Researcher: The target is a CENP-V/GFA domain-containing protein from Fomitopsidaceae, possibly a single domain of it: MTDIEGSCHCGAIKLRVVGGFGEGARAGICHCNSCQTLAGSLFAYIAFVPRDKLLILQGEPKGYKQPIDAAASGKQVIRYFCGDCGTPLWAAAESAPHAYTVKLALFGNNIPPGNEIYWKYAQPWEKPLASPDNVFEGWPHS

The starting design is a 66-residue minibinder: GEELEKLLKEEMEEKVKALKNGDYDALKNWIKEVKKDPELKEIFKKLIKEIPDEYIAPMMWNLLQQ

Structure prediction before any mutation:
Amino acid sequence: MTDIEGSCHCGAIKLRVVGGFGEGARAGICHCNSCQTLAGSLFAYIAFVPRDKLLILQGEPKGYKQPIDAAASGKQVIRYFCGDCGTPLWAAAESAPHAYTVKLALFGNNIPPGNEIYWKYAQPWEKPLASPDNVFEGWPHS
Amino acid sequence: GEELEKLLKEEMEEKVKALKNGDYDALKNWIKEVKKDPELKEIFKKLIKEIPDEYIAPMMWNLLQQ
Repeated sequence: MTDIEGSCHCGAIKLRVVGGFGEGARAGICHCNSCQTLAGSLFAYIAFVPRDKLLILQGEPKGYKQPIDAAASGKQVIRYFCGDCGTPLWAAAESAPHAYTVKLALFGNNIPPGNEIYWKYAQPWEKPLASPDNVFEGWPHS
Repeated sequence: GEELEKLLKEEMEEKVKALKNGDYDALKNWIKEVKKDPELKEIFKKLIKEIPDEYIAPMMWNLLQQ
């Protein structure tokens, strides 16, 4: 599998995902309020990447420690972004300590959707991008 | 049936523990084998939905559907 590179909008942060996202990889879509706000969009479009496979080639991402009650797990999540241009980069959740949820826009959004969680926060005029069997009102299921 | 579900749950818990220690490939490769059997796949979908984790469990769901 071929490495894939991405950067923030201004170019100060450059990243590499070693081996790419994998053959047949599919994106996660999260509609929760934190993801909408922090992505500045209708949802976050993300890939789960083991931390040892995400390399920082250039620059120093800045971290934002979100409030502890903003995560369903009750555990810390740090959202990383470019301090110069504001581009969101990845989230590091304490509940998944050896992985990042990486923003796919950095790499061209070339992976099709796989599942959608927290659909209950989507707007009534939205239609899911994932197939119906892969759309969930929340997570854990409720 | 019930014995198969219990065995899959125990193996799943082992692979999730390995992931938390940095071994993503063990989990990924195991799920590739599980999805080859439609009966195991359906049992595993049930087990994944019971995980109260919004990061690991949705990722496992995506691997299972690939």

How does it sit?

Modeller: All structures here, and all verdicts on whether binding rises, falls or holds, are computed rather than measured. The binder's fourth helix does most of the touching: Y55 meets target A93 and T101, P58 target I117 and W139, M59 target F48, and W61 target F136. Binder L19 and Y24, on the first two helices, also reach target F48. Each trial modifies the incumbent, the best design so far.

Researcher: Take D53E/E54D/N62D. Loop residue D53 hydrogen-bonds to target S95 and W139; in helix 4, E54 bonds to target Y118, and N62 to target R26, A27 and N115. Does this improve binding, or is it a liability?

Modeller: It's a large predicted liability, with no reliable placement on the target. Aspartate cannot donate hydrogen bonds as asparagine does, which may contribute.

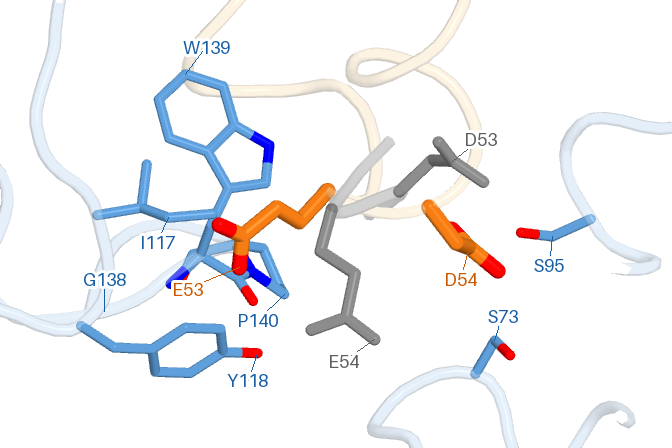
E54D and D53E, overlaid on the earlier pose near target S95, Y118 and W139, with old side chains gray, new ones orange and target residues blue. Each close-up shows one of several predicted models, with close polar atoms joined by dashes; some don't hold up in repeat predictions, and the text doesn't count them.

Researcher: In L19Y/E54P/P58W, L19 touches target F48, E54 target Y118, and P58 target N115, I117 and W139. Is this expected to enhance or reduce affinity?

Modeller: It's expected to enhance it, and becomes the incumbent. W58 spreads across target G28, I29, C30, I46, F48 and I117 and hydrogen-bonds to N115. Y19 bonds to the target backbone at A96 and H98, while P54 meets target A72, S73 and W139. Covering those largely hydrophobic strands plausibly helps, though the replacements share the credit.

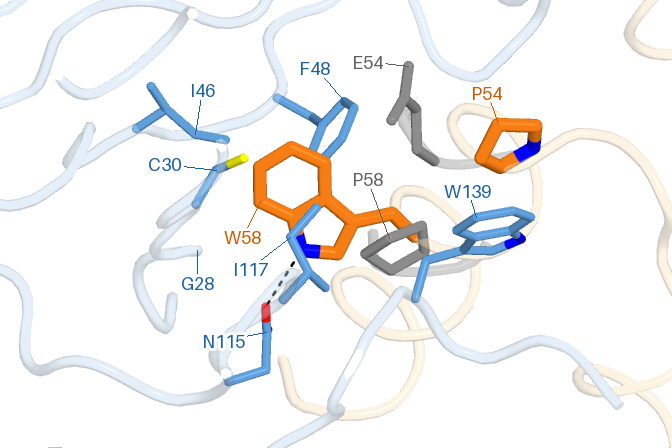
P58W and E54P with target I46, F48, N115 and W139.

Researcher: For I48T/E50I/M59S, helix 3 residues I48 and E50 graze target P140 and S142 respectively, and M59 rests on target F48. Is the variant better, worse or the same?

Modeller: Far worse in the prediction, with no dependable binding arrangement. Small, polar serine may leave target F48 uncovered.

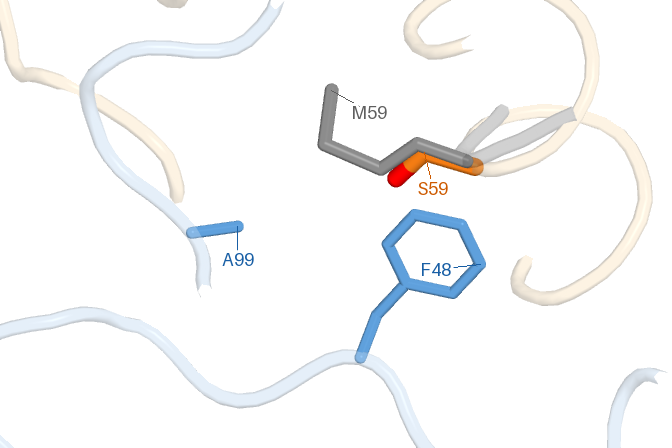
M59S beside target F48 and A99.

Researcher: In Y19M/G22N/A57E, Y19 holds the target's A96–H98 loop, loop residue G22 brushes target H98, and helix 4's A57 skims target W139 and P140. Improvement or liability?

Modeller: A severe predicted liability, leaving no trustworthy contacts. Losing tyrosine's hydroxyl or putting charge beside target W139 could each hurt.

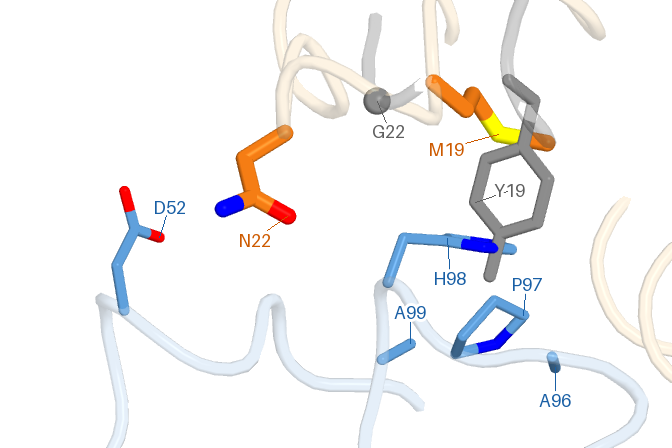
Y19M and G22N near target A96, P97 and H98.

Researcher: W58L alone replaces the tryptophan spanning the target strands around I46 and F48. Should affinity rise or fall?

Modeller: It's expected to fall sharply, and no convincing complex forms. Hydrophobicity alone seems insufficient: leucine lacks both the broad ring and the NH that can bond to target N115.

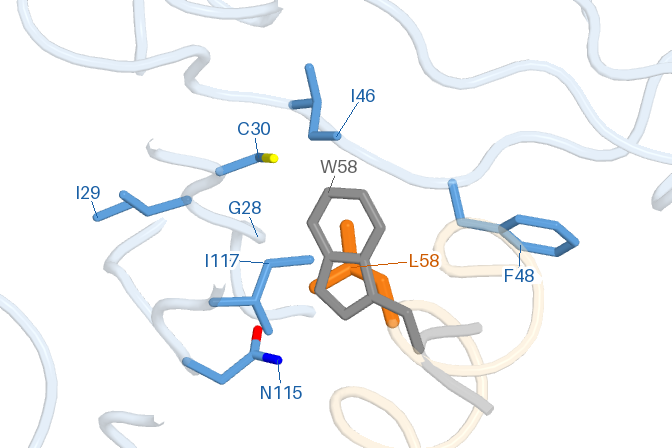
W58L among target C30, I46, F48 and N115.

Researcher: Q65R changes a helix 4 glutamine that touches target R26 and hydrogen-bonds to G114, N115 and N134. Better, worse or the same as the incumbent?

Modeller: Predicted to be far worse, with its placement uncertain. Glutamine's amide both donates and accepts hydrogen bonds; longer, charged arginine probably cannot reproduce that network.

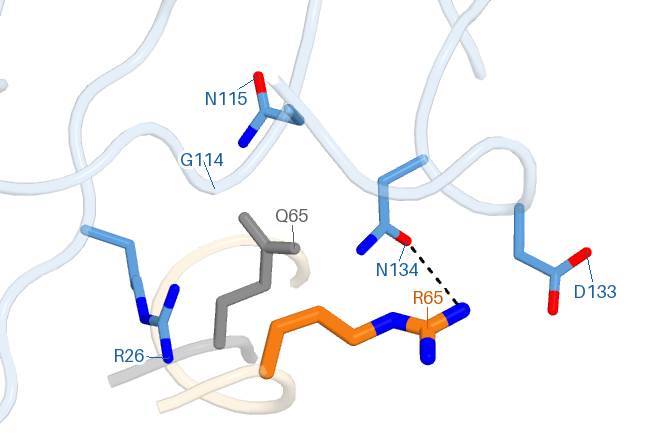
Q65R near target R26, G114, N115 and N134.

Researcher: In P52L/P54S/N62E, loop residue P52 grazes target W139 and H141, P54 meets target A72, S73 and W139, and N62 contacts target F48 and N115. Does this help binding or harm it?

Modeller: It greatly harms predicted binding, and the binder finds no clear seat. Removing both prolines may loosen the start of helix 4, and glutamate may sit poorly against target F48.

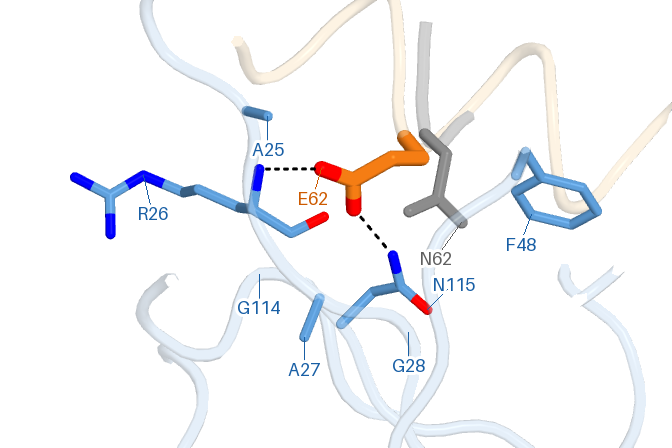
N62E near target R26, F48 and N115.

Researcher: E50K reverses a charge on helix 3 that only brushes target S142. Is it affinity-enhancing or affinity-reducing?

Modeller: Expected to be neither, so the incumbent stays. K50 makes no lasting contact, suggesting its charge matters little. Binder Y19 loses its contacts with target A96 and P97 without evident cost.

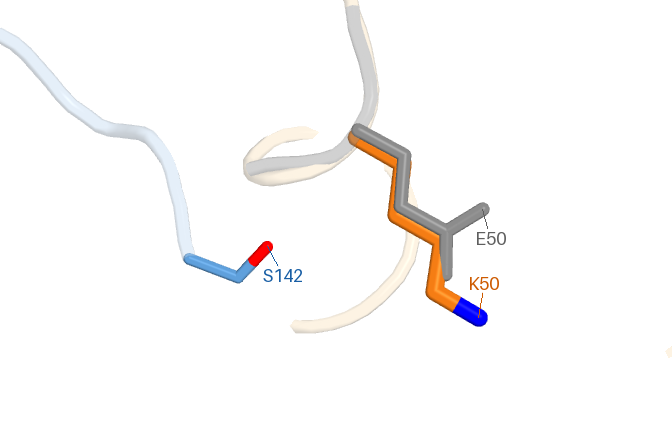
E50K with target S142.

Researcher: For I48Q/W58I, I48 lightly touches target P140, while W58 covers the target strands and bonds to N115. Better, worse or unchanged?

Modeller: Much worse as modelled, without a credible pose. Isoleucine probably shares leucine's shortcomings at position 58, although I48Q may contribute.

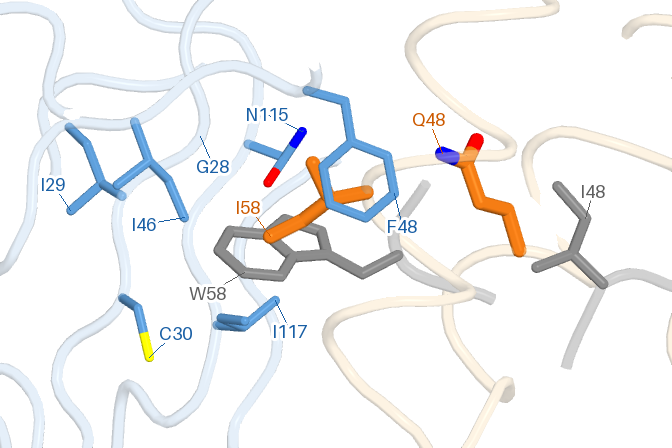
W58I and I48Q with target I46, F48 and I117.

Researcher: In K20Y/Y55E, helix 1's K20 grazes target H98, and helix 4's Y55 lies against target V77 and A93. Does this improve binding, or is it a liability?

Modeller: It improves predicted binding and is carried forward. Y20 rests on target P97 and hydrogen-bonds to the S95 backbone, while its own backbone bonds to target H98. E55 touches target A93 and S95, and binder I56 gains target S95 and A96. A fuller grip on that loop is the likely reason.

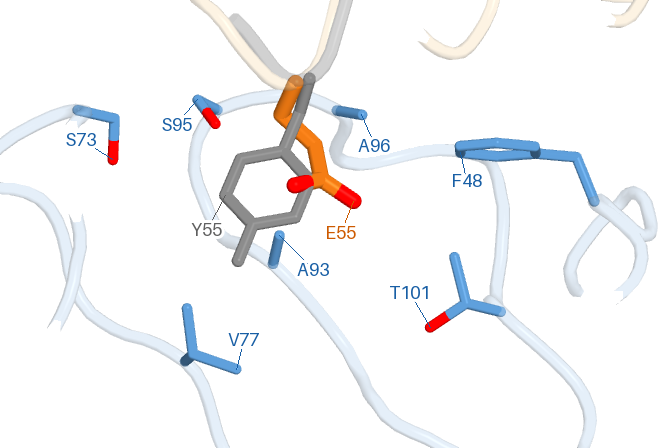
Y55E near target V77, A93 and S95.

Researcher: For E50D/E55L, E50 has no steady partner, and E55 sits against target A93 and S95. Is higher or lower affinity expected?

Modeller: Higher is expected, making this the incumbent. D50 hydrogen-bonds to target S142, and L55 nestles against target F48 and A96. Leucine plausibly suits those nonpolar neighbours better than a carboxylate, but neither replacement is isolated.

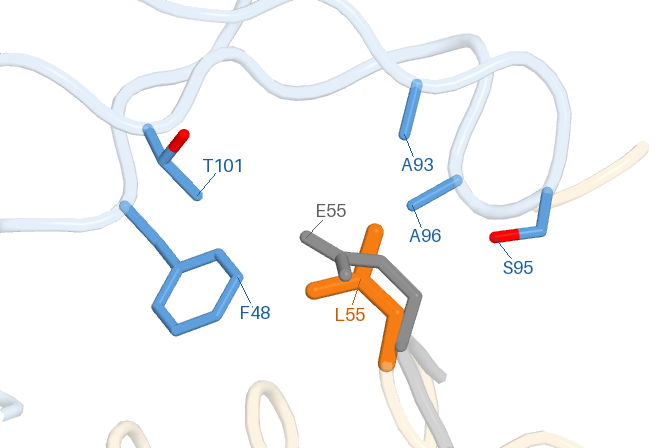
E55L near target F48, A93 and A96.

Researcher: In Y19L/M59A/N62Q, Y19 bonds to the target backbone at A96, H98 and A99, while M59 and N62 lean on target F48. Better, worse or the same?

Modeller: Computed to be far worse, with no well-defined interface. Leucine cannot make tyrosine's side-chain hydrogen bonds, and alanine offers less cover, so both patches may suffer.

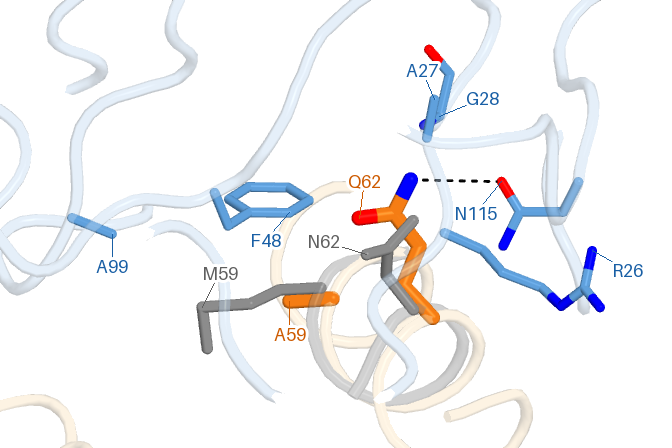
N62Q and M59A near target G28, F48 and N115.

Researcher: M59V/Q66F changes the methionine on target F48 and the terminal glutamine on target A25. Is that a gain for binding or a liability?

Modeller: A large predicted liability. V59 touches target F48 and H98, and F66 target R26 and G114. However, binder Y19 loses its bonds to target A96 and A99, and Y20 leaves target P97. Short, branched valine or the added ring may shift the binder.

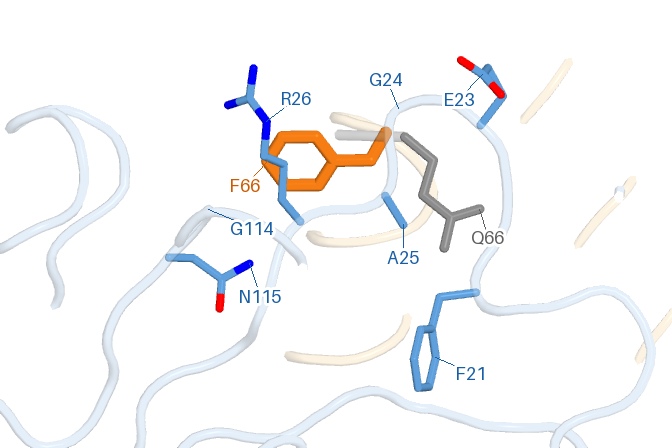
Q66F near target A25, R26 and G114.

Researcher: In Y20L/W58V, Y20 contacts target S95, P97 and H98, and W58 covers the target's hydrophobic strands. Affinity-enhancing or affinity-reducing?

Modeller: Expected to be strongly reducing, with no reliable docking. That fits the other smaller residues tried at position 58, although losing Y20 could add to the damage.

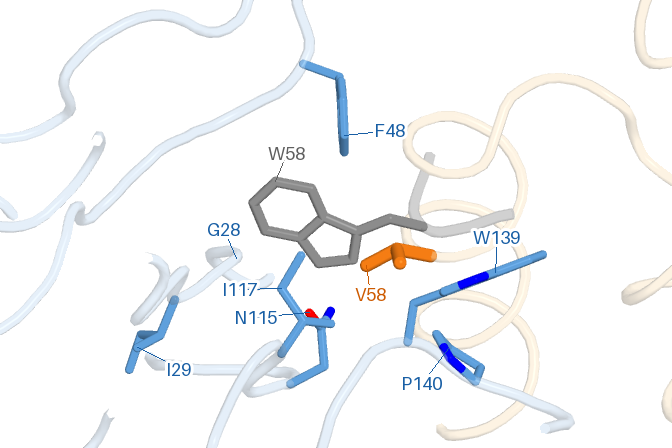
W58V near target F48, N115, I117 and W139.

Researcher: For L55H/Q66N, L55 touches target F48 and A96, and Q66 target A25. How does this compare with the incumbent?

Modeller: Predicted binding is far worse. H55 meets target A93 and hydrogen-bonds to S95, while N66 keeps target A25 and bonds to the R26 backbone. The added bonds perhaps fail to repay the nonpolar contact lost with target F48 and A96.

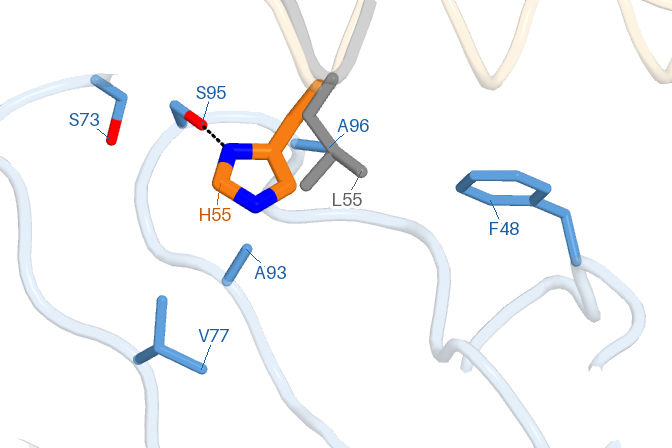
L55H near target F48, A93 and S95.

Researcher: Y20A alone removes the side chain that lies on target P97 and bonds to the S95 backbone. Improvement or liability?

Modeller: A predicted liability. A20 keeps only the backbone bond to target H98, and binder Y19 also loses target P97. The tyrosine side chain therefore appears to help secure this loop.

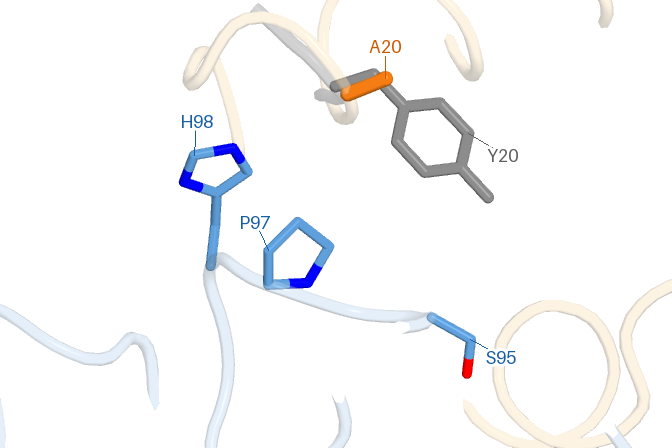
Y20A beside target S95, P97 and H98.

Researcher: In Y24T/M59Y, helix 2's Y24 rests on target P50 and A99, and M59 on target F48. Should affinity increase or decrease?

Modeller: A large decrease is expected. T24 touches target H98 instead, and Y59 keeps target F48, but binder Y19 and Y20 lose hydrogen bonds around the target's H98 loop. Redistributing bulk may tilt helix 1 away.

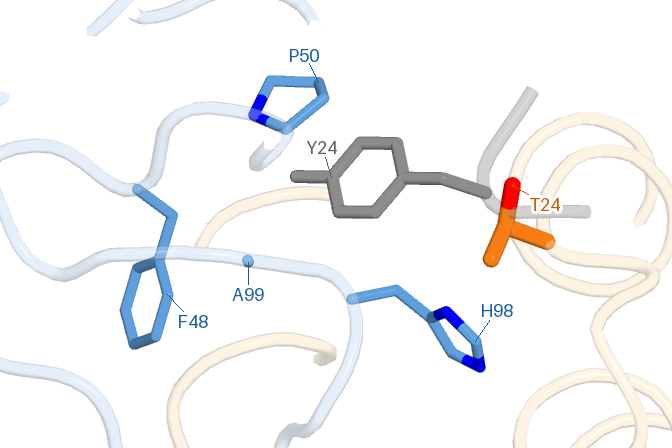
Y24T near target P50, H98 and A99.

Researcher: For G22N/L55M/N62D, G22 skims target H98, L55 touches target F48 and A96, and N62 target F48. Better, worse or the same?

Modeller: Worse, by prediction. N22 bonds to target H98, M55 adds target A93, and D62 bonds to target N115, while binder K49 loses target P140 and binder Q65 loses target R26. The contacts don't clearly explain it, though charge beside target F48 may be costly.

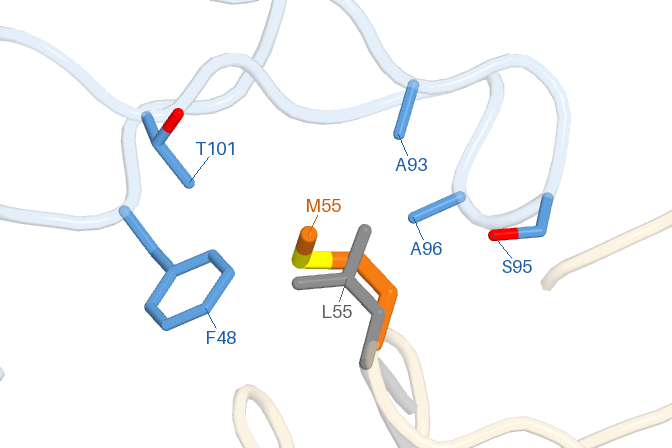
L55M near target F48, A93 and A96.

Researcher: I56F changes a helix 4 residue resting on target A96. Does it improve binding, or is it a liability?

Modeller: It improves predicted binding and becomes the incumbent. F56 still touches only target A96. Elsewhere, binder Y24, I48 and K49 gain target H98, W139 and F136 respectively, while K49 gives up its bonds to target S142. The larger ring may reseat the binder favorably.

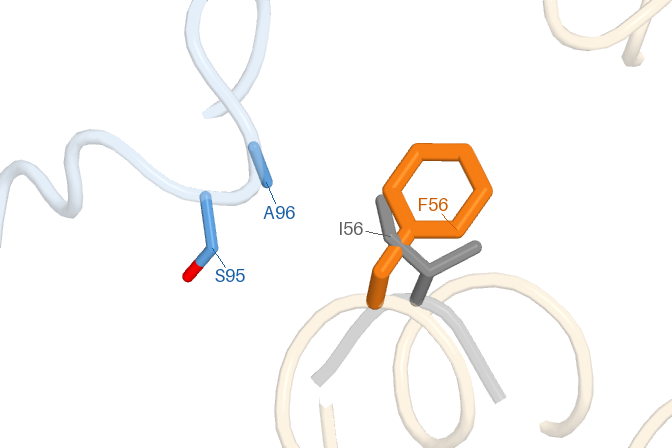
I56F beside target S95 and A96.

Researcher: Which design is best overall?

Modeller: The one carrying L19Y/K20Y/E50D/E54P/Y55L/I56F/P58W, predicted to bind far better than the start, with a confidently modelled interface: GEELEKLLKEEMEEKVKAYYNGDYDALKNWIKEVKKDPELKEIFKKLIKDIPDPLFAWMMWNLLQQ

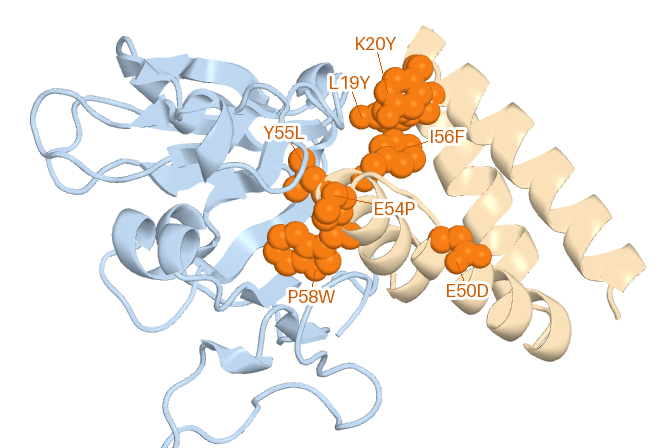
The whole final complex, with the target pale blue, the binder pale orange and side chains that differ from the start as orange spheres.

Researcher: What does this target want from a binder?

Modeller: The predictions favor tryptophan at binder position 58, covering the target's hydrophobic strands while bonding to N115, and glutamine at 65, bonding to target G114, N115 and N134. They also favor tyrosine at 20 and phenylalanine at 56 against the target's S95–H98 loop. Single replacements support each of these.

Combined replacements suggest, less firmly, keeping binder Y19 for hydrogen bonds to that loop, Y24 against target P50, proline at 54, and nonpolar L55 and M59 with neutral N62 around target F48. Binder W61 lies on target F136 and W139, but is untested.

The predictions argue against smaller aliphatic residues at 58, arginine at 65 and alanine at 20, and tentatively against acids at 62 or reshaping 59. Extra hydrogen bonds seem a poor trade when they cost nonpolar cover of target F48.